# Reading the interface between a minibinder and an HNH endonuclease

A helical tryptophan is the most distinctive residue of this site on an HNH endonuclease, a surface that mixes aromatic and aliphatic side chains with charged ones.

Target sequence: MKEDKAGKGAVRWADVIEITAVNLANKARATVASSNGQQVSRTVKNKDLRFAPADDFKKYIEALIKDQEGRCAITGIEMQHFGREDDPQLLCSLDRIDSDGHYEPGNLQIVCRFVNRWKSDTKDDEFRRLVALVRCAGDPG

Starting minibinder, 71 residues: SRLSARERLLRVRARLAPSAEGREVLRLLSRFLRRHYGIPADFERPDWSEEVAERAAPIVYRIIRIVRGER

In silico complex, binder last:
Amino acid sequence: MKEDKAGKGAVRWADVIEITAVNLANKARATVASSNGQQVSRTVKNKDLRFAPADDFKKYIEALIKDQEGRCAITGIEMQHFGREDDPQLLCSLDRIDSDGHYEPGNLQIVCRFVNRWKSDTKDDEFRRLVALVRCAGDPG
Amino acid sequence: SRLSARERLLRVRARLAPSAEGREVLRLLSRFLRRHYGIPADFERPDWSEEVAERAAPIVYRIIRIVRGER
């Protein structure tokens, strides 16, 4: 358990995870709303949010974070949480495994923000294979 | 050993270029640098100035550290 630096006792990870999940749910809702007014909106609604009621979406994200033990689904790096980060590139980010699909159960994972930006619309299995190659591209050690 | 930024990027390129998948990684890195950082470092045409390389290398090596699970 990660303690609060203010020293009053252990930070409740459930509360940290909930704040992160709210943040990610809000970002996904904004993405869905903005995609409907863009060029890609012609390909059917582009992206849908397939969770009703809205609280189910947040709870689903909380479960993902817990199941992944707070680590990026692709790189394994320990992620950071909104309001408590020292590196914004390591913040949790919500990734659609199939970037052409919807925000729906089975199509979501949590990755660090840097990875989400880099992966873009690359297929998940292909990106994971490429990541393995990058691990070996730097100096040994 | 201490290499220039350009030399360090050329070593990354050399490790990836032999395979088709490695070359795809190089294209993705080039696109990422251009689109997200405005850095015109093209790994398919590595005639970069040292100034361009000095901007690109920290980002490329940060990517490598992140994918290794390192800060």
């Amino acid at each position: 358990m990660k303690e609060d630096k203010a020293g009053k006792g252990a930070v409740r990870w459930a509360d940290v995870i909930e704040i992160t999940a709210v943040n990610l749910a809000n970002k996904a809702r904004a993405t869905v709303a903005s995609s409907n007014g863009q060029q890609v909106s012609r390909t059917v609604k582009n992206k849908d949010l397939r969770f009703a009621p809205a609280d189910d979406f947040k709870k689903y994200i909380e479960a993902l974070i817990k199941d992944q033990e707070g680590r990026c689904a692709i790189t394994g790096i320990e992620m950071q949480h909104f309001g408590r980060e020292d590196d914004p590139q390591l913040l949790c980010s919500l990734d659609r495994i199939d970037s052409d699909g919807h925000y729906e159960p089975g199509n979501l994972q949590i990755v660090c923000r840097f990875v989400n930006r880099w992966k873009s619309d690359t297929k998940d299995d292909e990106f994971r294979r490429l990541v393995a190659l990058v691990r070996c591209a730097g100096d040994p050690g | 050993s201490r290499l220039s930024a350009r030399e360090r990027l050329l070593r990354v390129r050399a490790r990836l270029a032999p395979s088709a998948e490695g070359r795809e990684v190089l294209r993705l890195l080039s696109r990422f640098l251009r689109r997200h950082y405005g850095i015109p470092a093209d790994f398919e045409r590595p005639d970069w100035s040292e100034e361009v390389a000095e901007r690109a290398a920290p980002i490329v090596y940060r990517i490598i550290r992140i994918v290794r699970g390192e800060r």

At the start, binder helices 2 and 3 lie against that tryptophan, Trp118, and the target's Phe114, Leu130 and Val134, while helix 1 reaches the target loop at Ala137. Every residue numbered above 71 below belongs to the target, and all changes are made in the binder. All structures and outcomes here are computed predictions, with nothing measured in a laboratory.

## 1. F32Y and H36W

Does the F32Y, H36W mutant match, exceed or fall short of the starting design's binding? It is predicted to exceed it by a wide margin.

On binder helix 2, Tyr32 keeps the phenylalanine's contacts with target Phe114 and Trp118 and adds Arg117, which Trp36 meets as the histidine did. Binder Arg31 gains a salt bridge to Asp121, and Tyr37 a hydrogen bond to Gln89. More aromatic surface around an arginine plausibly helps, though this mutant cannot divide the credit. Both changes carry forward.

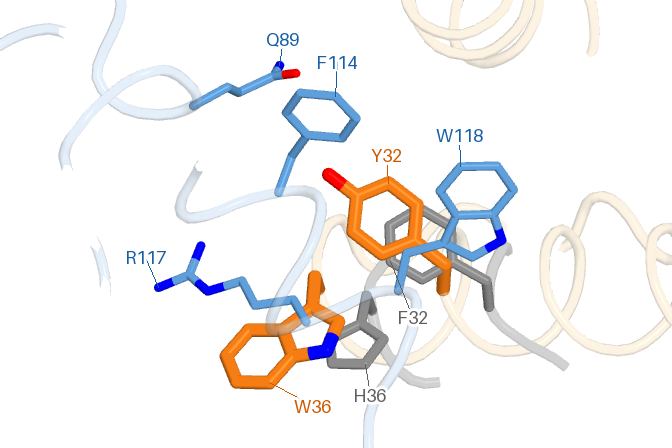
F32Y and H36W, with old side chains in gray, new ones in orange, and target Gln89, Phe114, Arg117 and Trp118 in blue. Throughout, dashed lines are the polar contacts of just the one model drawn; the text follows the consensus of the predictions, so the two can differ.

## 2. R62Q

Does R62Q weaken the interaction, compared with the best design so far? Yes, the predicted interaction is weaker.

Arg62, on binder helix 3, forms a salt bridge with target Asp87. Glutamine is shorter and neutral and only grazes the aspartate, so the lost charge pairing is the likely cost. Arg62 stays.

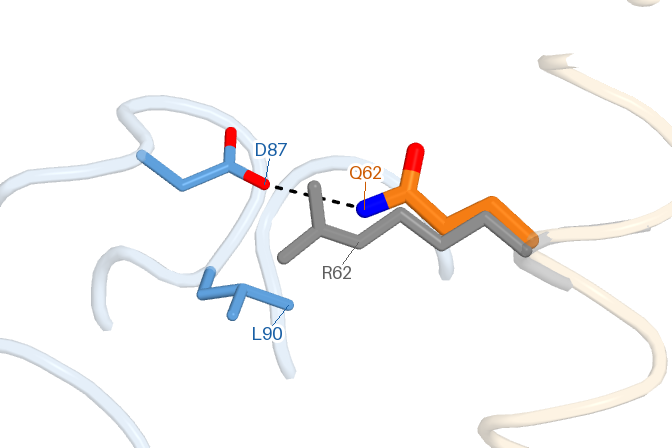
R62Q beside target Asp87 and Leu90.

## 3. R31Y

Is R31Y a change that raises affinity? No, it reduces the predicted affinity.

Arg31 on binder helix 2 pairs with target Asp121, whereas tyrosine merely brushes Arg117 and Ser120. The missing salt bridge need not be the cause: a bulky ring with little to rest on may simply suit this polar patch poorly. The change is dropped.

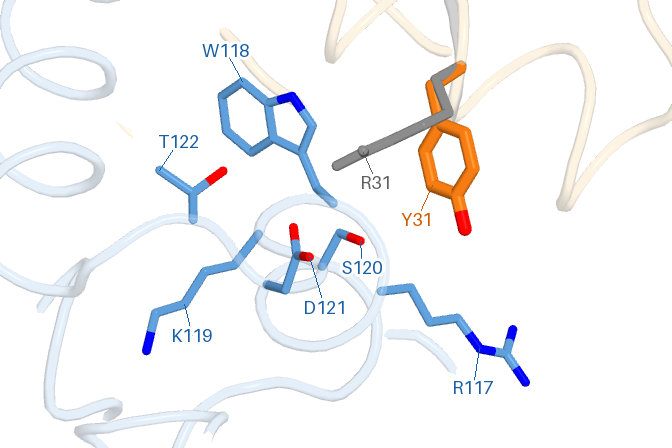
R31Y with the target stretch from Arg117 to Thr122.

## 4. W36Y and I66Y

Do W36Y and I66Y together affect how the binder holds the target? They seem to: modelled binding weakens.

Tyr36 still lies against target Arg117. On binder helix 3, Tyr66 keeps Ile77 and Phe114, trades Thr75 for Leu90 and hydrogen-bonds to Asp87, while the Arg62 and Arg31 salt bridges disappear. Tyr66 may compete with Arg62 for Asp87, but either change could be responsible, and neither is kept.

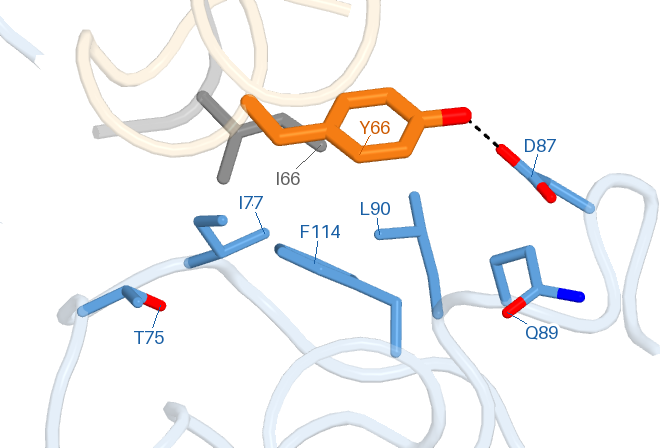
I66Y among target Thr75, Ile77, Asp87, Leu90 and Phe114.

## 5. L28K

True or false: compared with the best design so far, L28K changes binding very little? True, according to the prediction.

Leu28 on binder helix 2 makes only glancing contact with target Trp118, Thr122, Phe127 and Leu130. Lysine settles against Thr122 and Leu130 and hydrogen-bonds to the threonine, but the binder's links to Asp121 and Gln89 are lost. Gains and losses may cancel, and Leu28 remains.

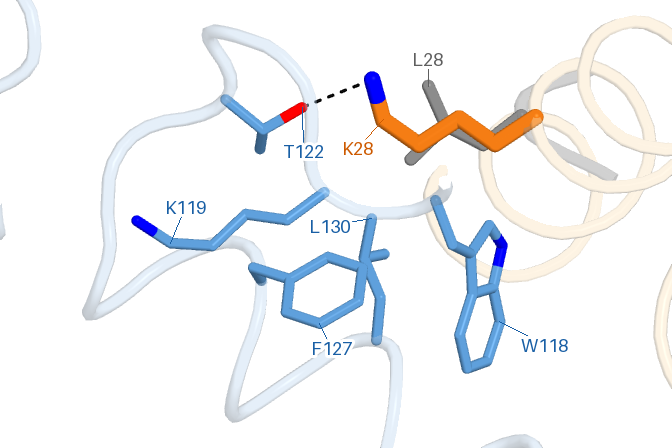
L28K near target Trp118, Thr122, Phe127 and Leu130.

## 6. I66L

Does I66L match, exceed or fall short of the best design so far? Its computed binding exceeds it.

Ile66 touches target Thr75, Ile77 and Phe114, while leucine sits against Leu90 and Phe114. The two are equal in size, but leucine branches farther from the backbone and generally favors helices, so it may fit this nonpolar patch more comfortably. Binder Val25 also regains Val134, and Tyr61 reaches Pro140. I66L carries forward.

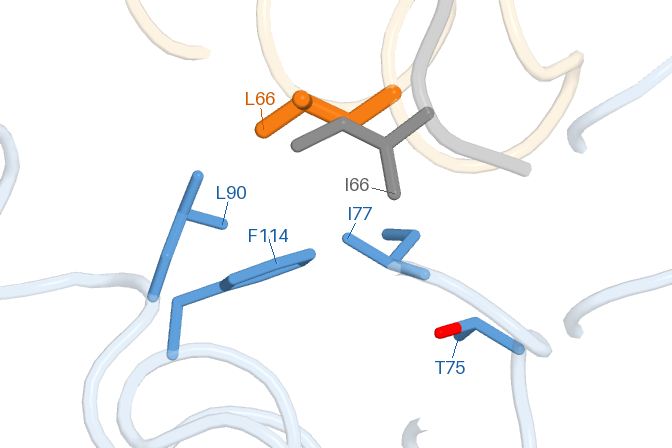
I66L with target Thr75, Ile77, Leu90 and Phe114.

## 7. R15S and Y32W

Do R15S and Y32W weaken the interaction? Yes, they are predicted to weaken it greatly.

Arg15 on binder helix 1 lies along target Ala137 and Gly138, hydrogen-bonding to the Ala137 backbone, and Tyr32 rests on Arg117 and Trp118. The mutant cannot be placed reliably on the target, so its contacts are unknown. Serine may offer too little surface, tryptophan too much bulk, or both. The pair is discarded.

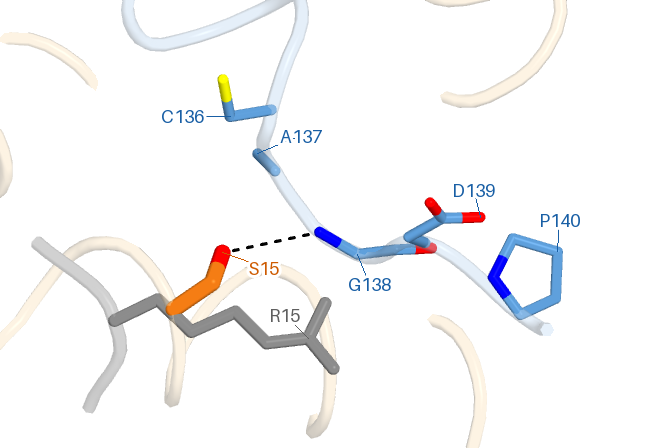
R15S beside the target stretch from Cys136 to Pro140.

## 8. V25I and R62A

Do V25I and R62A bring a gain in affinity? No, expected affinity falls sharply.

Val25 on binder helix 2 nestles among target Leu130, Leu133 and Val134. Isoleucine leaves Leu133 and reaches Trp118 and Phe127, while Ala62 gives up the Asp87 salt bridge. The drop is larger than with R62Q, which could reflect crowding at position 25 or the deeper cut at 62. Neither change is kept.

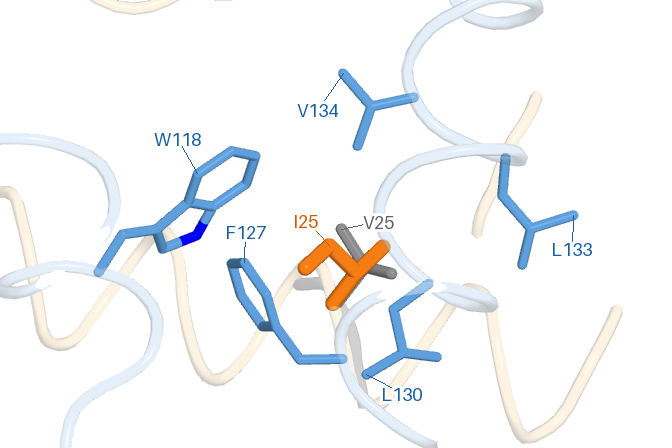
V25I among target Trp118, Phe127, Leu130, Leu133 and Val134.

## 9. L28K and W36Y

Does combining L28K with W36Y affect binding? It seems to: predicted binding weakens.

Binder Leu28 now rests on target Thr122 and Phe127. Lysine swaps Phe127 for Leu130 and again hydrogen-bonds to Thr122 as the Arg31 salt bridge vanishes. Tyr36 stays on Arg117. Since L28K alone was neutral in an earlier design, suspicion falls on W36Y. Both are set aside.

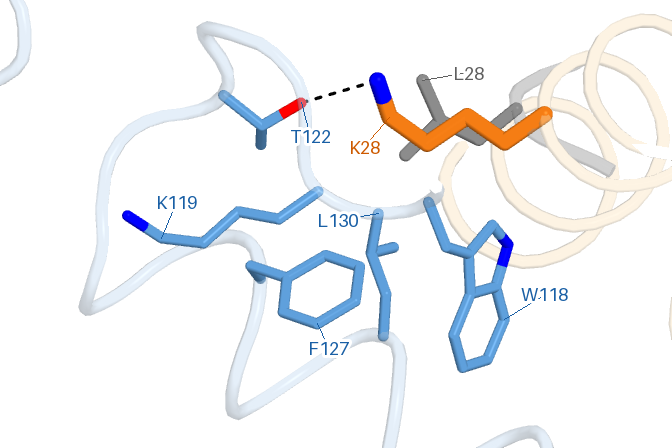
L28K with target Trp118, Lys119, Thr122, Phe127 and Leu130.

## 10. W36Y

True or false: W36Y by itself makes very little difference to binding? False; computed binding deteriorates.

Both rings meet target Arg117, but tryptophan offers a broader, more electron-rich face, which probably suits the positive side chain better. Binder Tyr61 also loses touch with Pro140. This change alone could account for the losses in mutants 4 and 9. Trp36 stays.

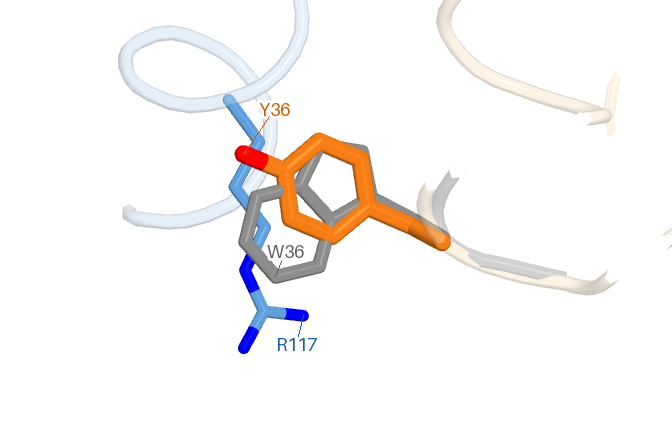
W36Y next to target Arg117.

## 11. V25Y

Does V25Y match, exceed or fall short of the best design so far? Its predicted binding falls far short.

Binder Val25 fits against Leu130, Leu133 and Val134 on one face of a target helix. With tyrosine there, no dependable model of the complex emerges. A large ring with a polar tip is probably more than this close, nonpolar junction can hold, and valine is retained.

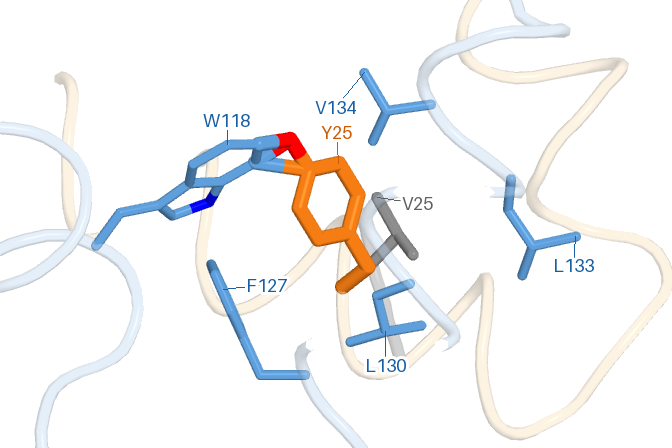
V25Y near target Trp118, Phe127, Leu130, Leu133 and Val134.

## 12. R31N

Does R31N weaken the interaction? No, the modelled interaction is essentially unaffected.

Asparagine abandons the salt bridge with target Asp121 and finds no lasting partner. That bridge therefore looks dispensable, perhaps because water competes well for both charges, and the R31Y penalty more likely comes from the tyrosine itself. With nothing gained, the binder keeps Arg31.

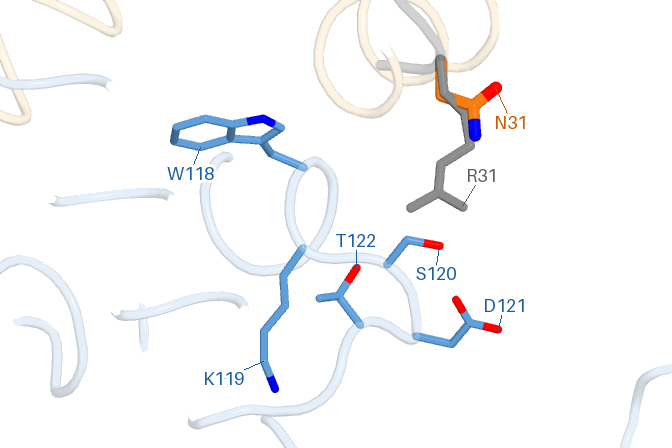
R31N with the target stretch from Trp118 to Thr122.

## 13. W36Y and I64L

Do W36Y and I64L together raise affinity? No, predicted affinity is about unchanged.

Tyr36 keeps target Arg117, and Leu64 on binder helix 3 touches Val134 just as isoleucine does. Binder Tyr61 adds a hydrogen bond to the Gly141 backbone. Because W36Y alone is costly, I64L may be compensating, although its own contacts do not show how. Neither change carries forward.

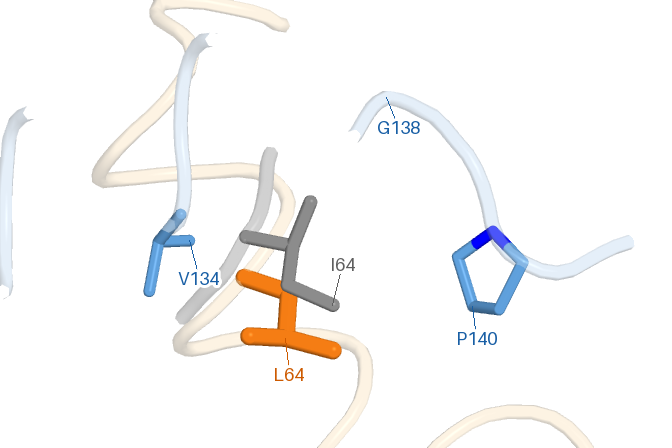
I64L beside target Val134, Gly138 and Pro140.

## 14. L66I and R68S

Do L66I and R68S affect how the binder engages the target? They seem to: computed binding weakens severely.

Ile66 keeps target Leu90 and Phe114 and adds Ile77, but it undoes the favorable change of mutant 6. Arg68 on binder helix 3 lies against Arg135 and hydrogen-bonds to the backbone of Arg135 and Gly138, whereas serine scarcely reaches Arg135. The size of the loss suggests that both changes contribute, and both are dropped.

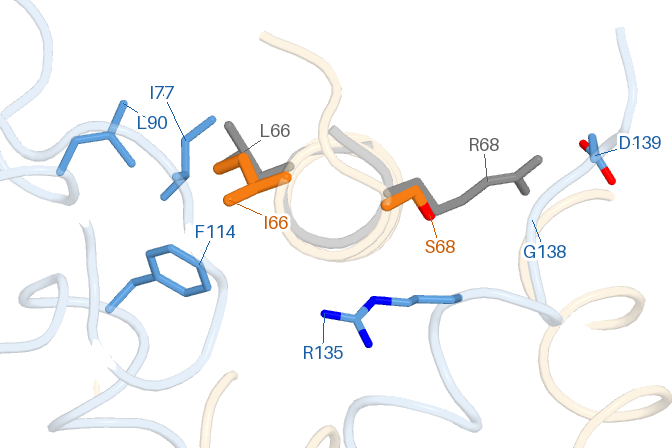
L66I and R68S with target Ile77, Leu90, Phe114, Arg135 and Gly138.

## 15. I63Y

True or false: I63Y leaves binding close to that of the best design so far? False; predicted binding deteriorates greatly.

Ile63 on binder helix 3 contacts both Phe114 and Trp118 of the target. Tyrosine holds only Phe114, and binder Tyr61 slips off Pro140. A compact aliphatic side chain apparently fits against the two rings in a way that a long, rigid aromatic cannot. Ile63 stays.

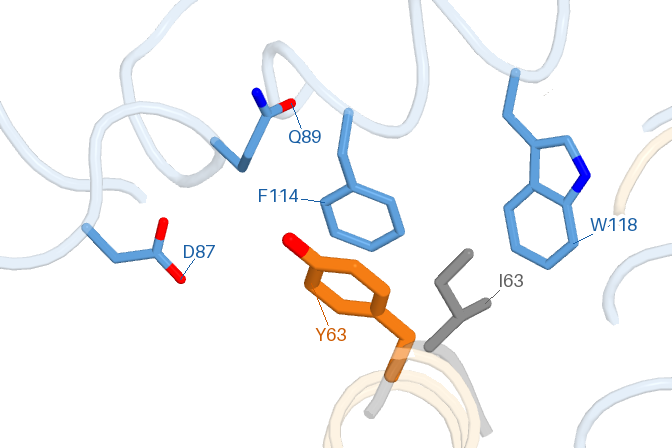
I63Y among target Asp87, Gln89, Phe114 and Trp118.

## 16. Y32R

Does Y32R weaken the interaction? Yes, the prediction is for a much weaker one.

Binder Tyr32 covers target Arg117 and Trp118. The mutant's position on the target is too uncertain to read contacts from, but removing a ring and putting a positive charge beside Arg117 could both spoil packing and add repulsion. Tyr32 remains.

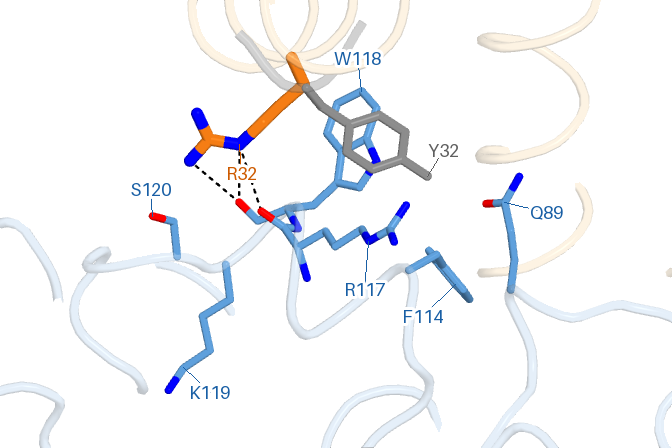
Y32R near target Gln89, Phe114, Arg117 and Trp118.

## 17. W36H

Is W36H a change that raises affinity? No, it lowers the expected affinity.

Histidine, the binder's starting residue here, still touches target Arg117 with its smaller ring, and Tyr61 loses Pro140. Undoing this half of mutant 1 indicates that Trp36 contributes in its own right, probably through its broad face, since tyrosine also falls short. Trp36 is kept.

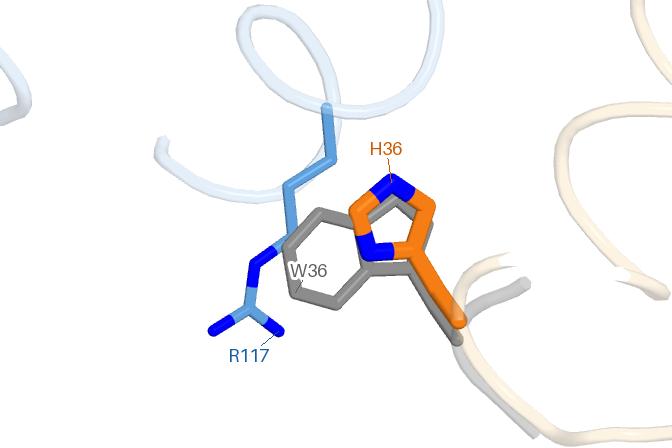
W36H next to target Arg117.

## 18. E24M and L29A

Do E24M and L29A affect binding? They seem to: modelled binding becomes far weaker.

On binder helix 2, Glu24 touches target Leu130 and sits near the like-charged Glu126, while Leu29 leans on Trp118. The mutant yields no trustworthy arrangement of the two chains. Methionine should ease the repulsion, making lost cover on Trp118 the likelier culprit, but neither change is tested alone. Both are discarded.

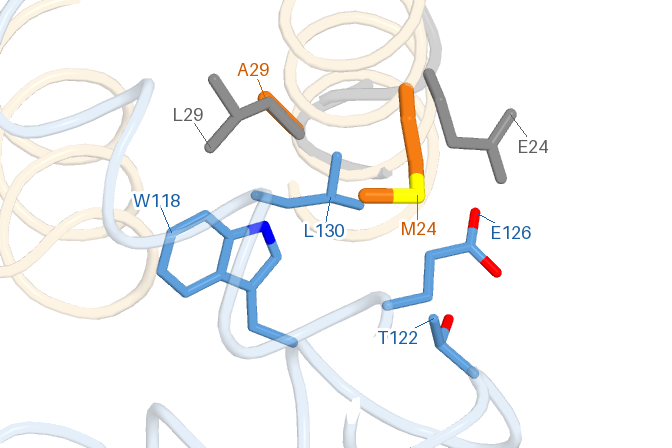
E24M and L29A, laid onto the earlier design's pose, with target Trp118, Thr122, Glu126 and Leu130.

## 19. R15V

True or false: R15V changes binding very little? False; predicted binding improves.

Valine gives up the arginine's hydrogen bond to the target's Ala137 backbone, but keeps touching Ala137 and Gly138 and adds Pro140. Binder Arg68 gains hydrogen bonds to the backbone of Val134 and Ala137, and Tyr61 to that of Gly141. A compact nonpolar side chain may let this loop settle more snugly against the binder. R15V carries forward.

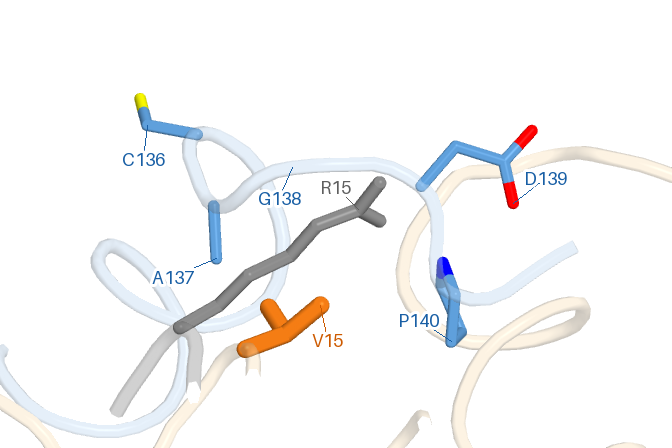
R15V beside the target stretch from Cys136 to Pro140.

## What this target wants from a binder

The best design overall is mutant 19, which carries R15V, F32Y, H36W and I66L. Its interface is modelled with confidence, and it is predicted to bind far better than the start.

Final sequence: SRLSARERLLRVRAVLAPSAEGREVLRLLSRYLRRWYGIPADFERPDWSEEVAERAAPIVYRIIRLVRGER

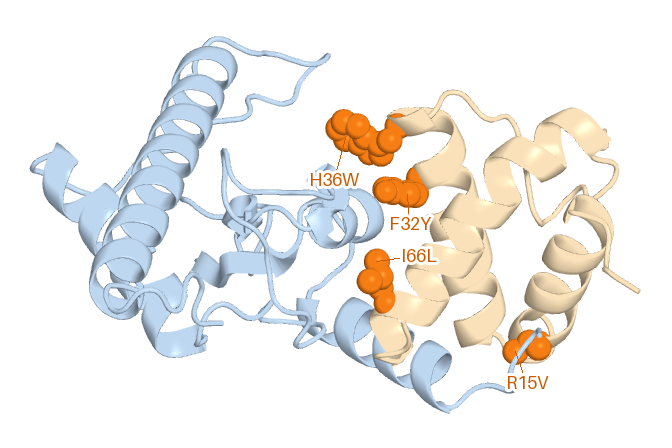
The final complex, with the target in pale blue, the binder in pale orange, and the side chains changed by R15V, F32Y, H36W and I66L as orange spheres.

The predictions favor an aliphatic core on the binder: Val25 against target Leu130 and Val134, Leu29 and Ile63 against Trp118, and Leu66 against Leu90 and Phe114. Beside it, they favor aromatic faces on target Arg117, with tyrosine at binder position 32 and tryptophan at 36.

Around that core, they favor Arg62 opposite target Asp87, a compact valine at 15 against the loop bearing Pro140, and probably a long hydrogen-bond donor at 68 for the nearby target backbone. Other polar contacts count for less, since the salt bridge from position 31 can go and a new hydrogen bond from 28 brings no net gain.

The predictions weigh most heavily against tyrosine at binder positions 25 or 63 and arginine at 32. They also disfavor tyrosine at 31, a smaller ring at 36 on its own, and removal of the positive charge at 62.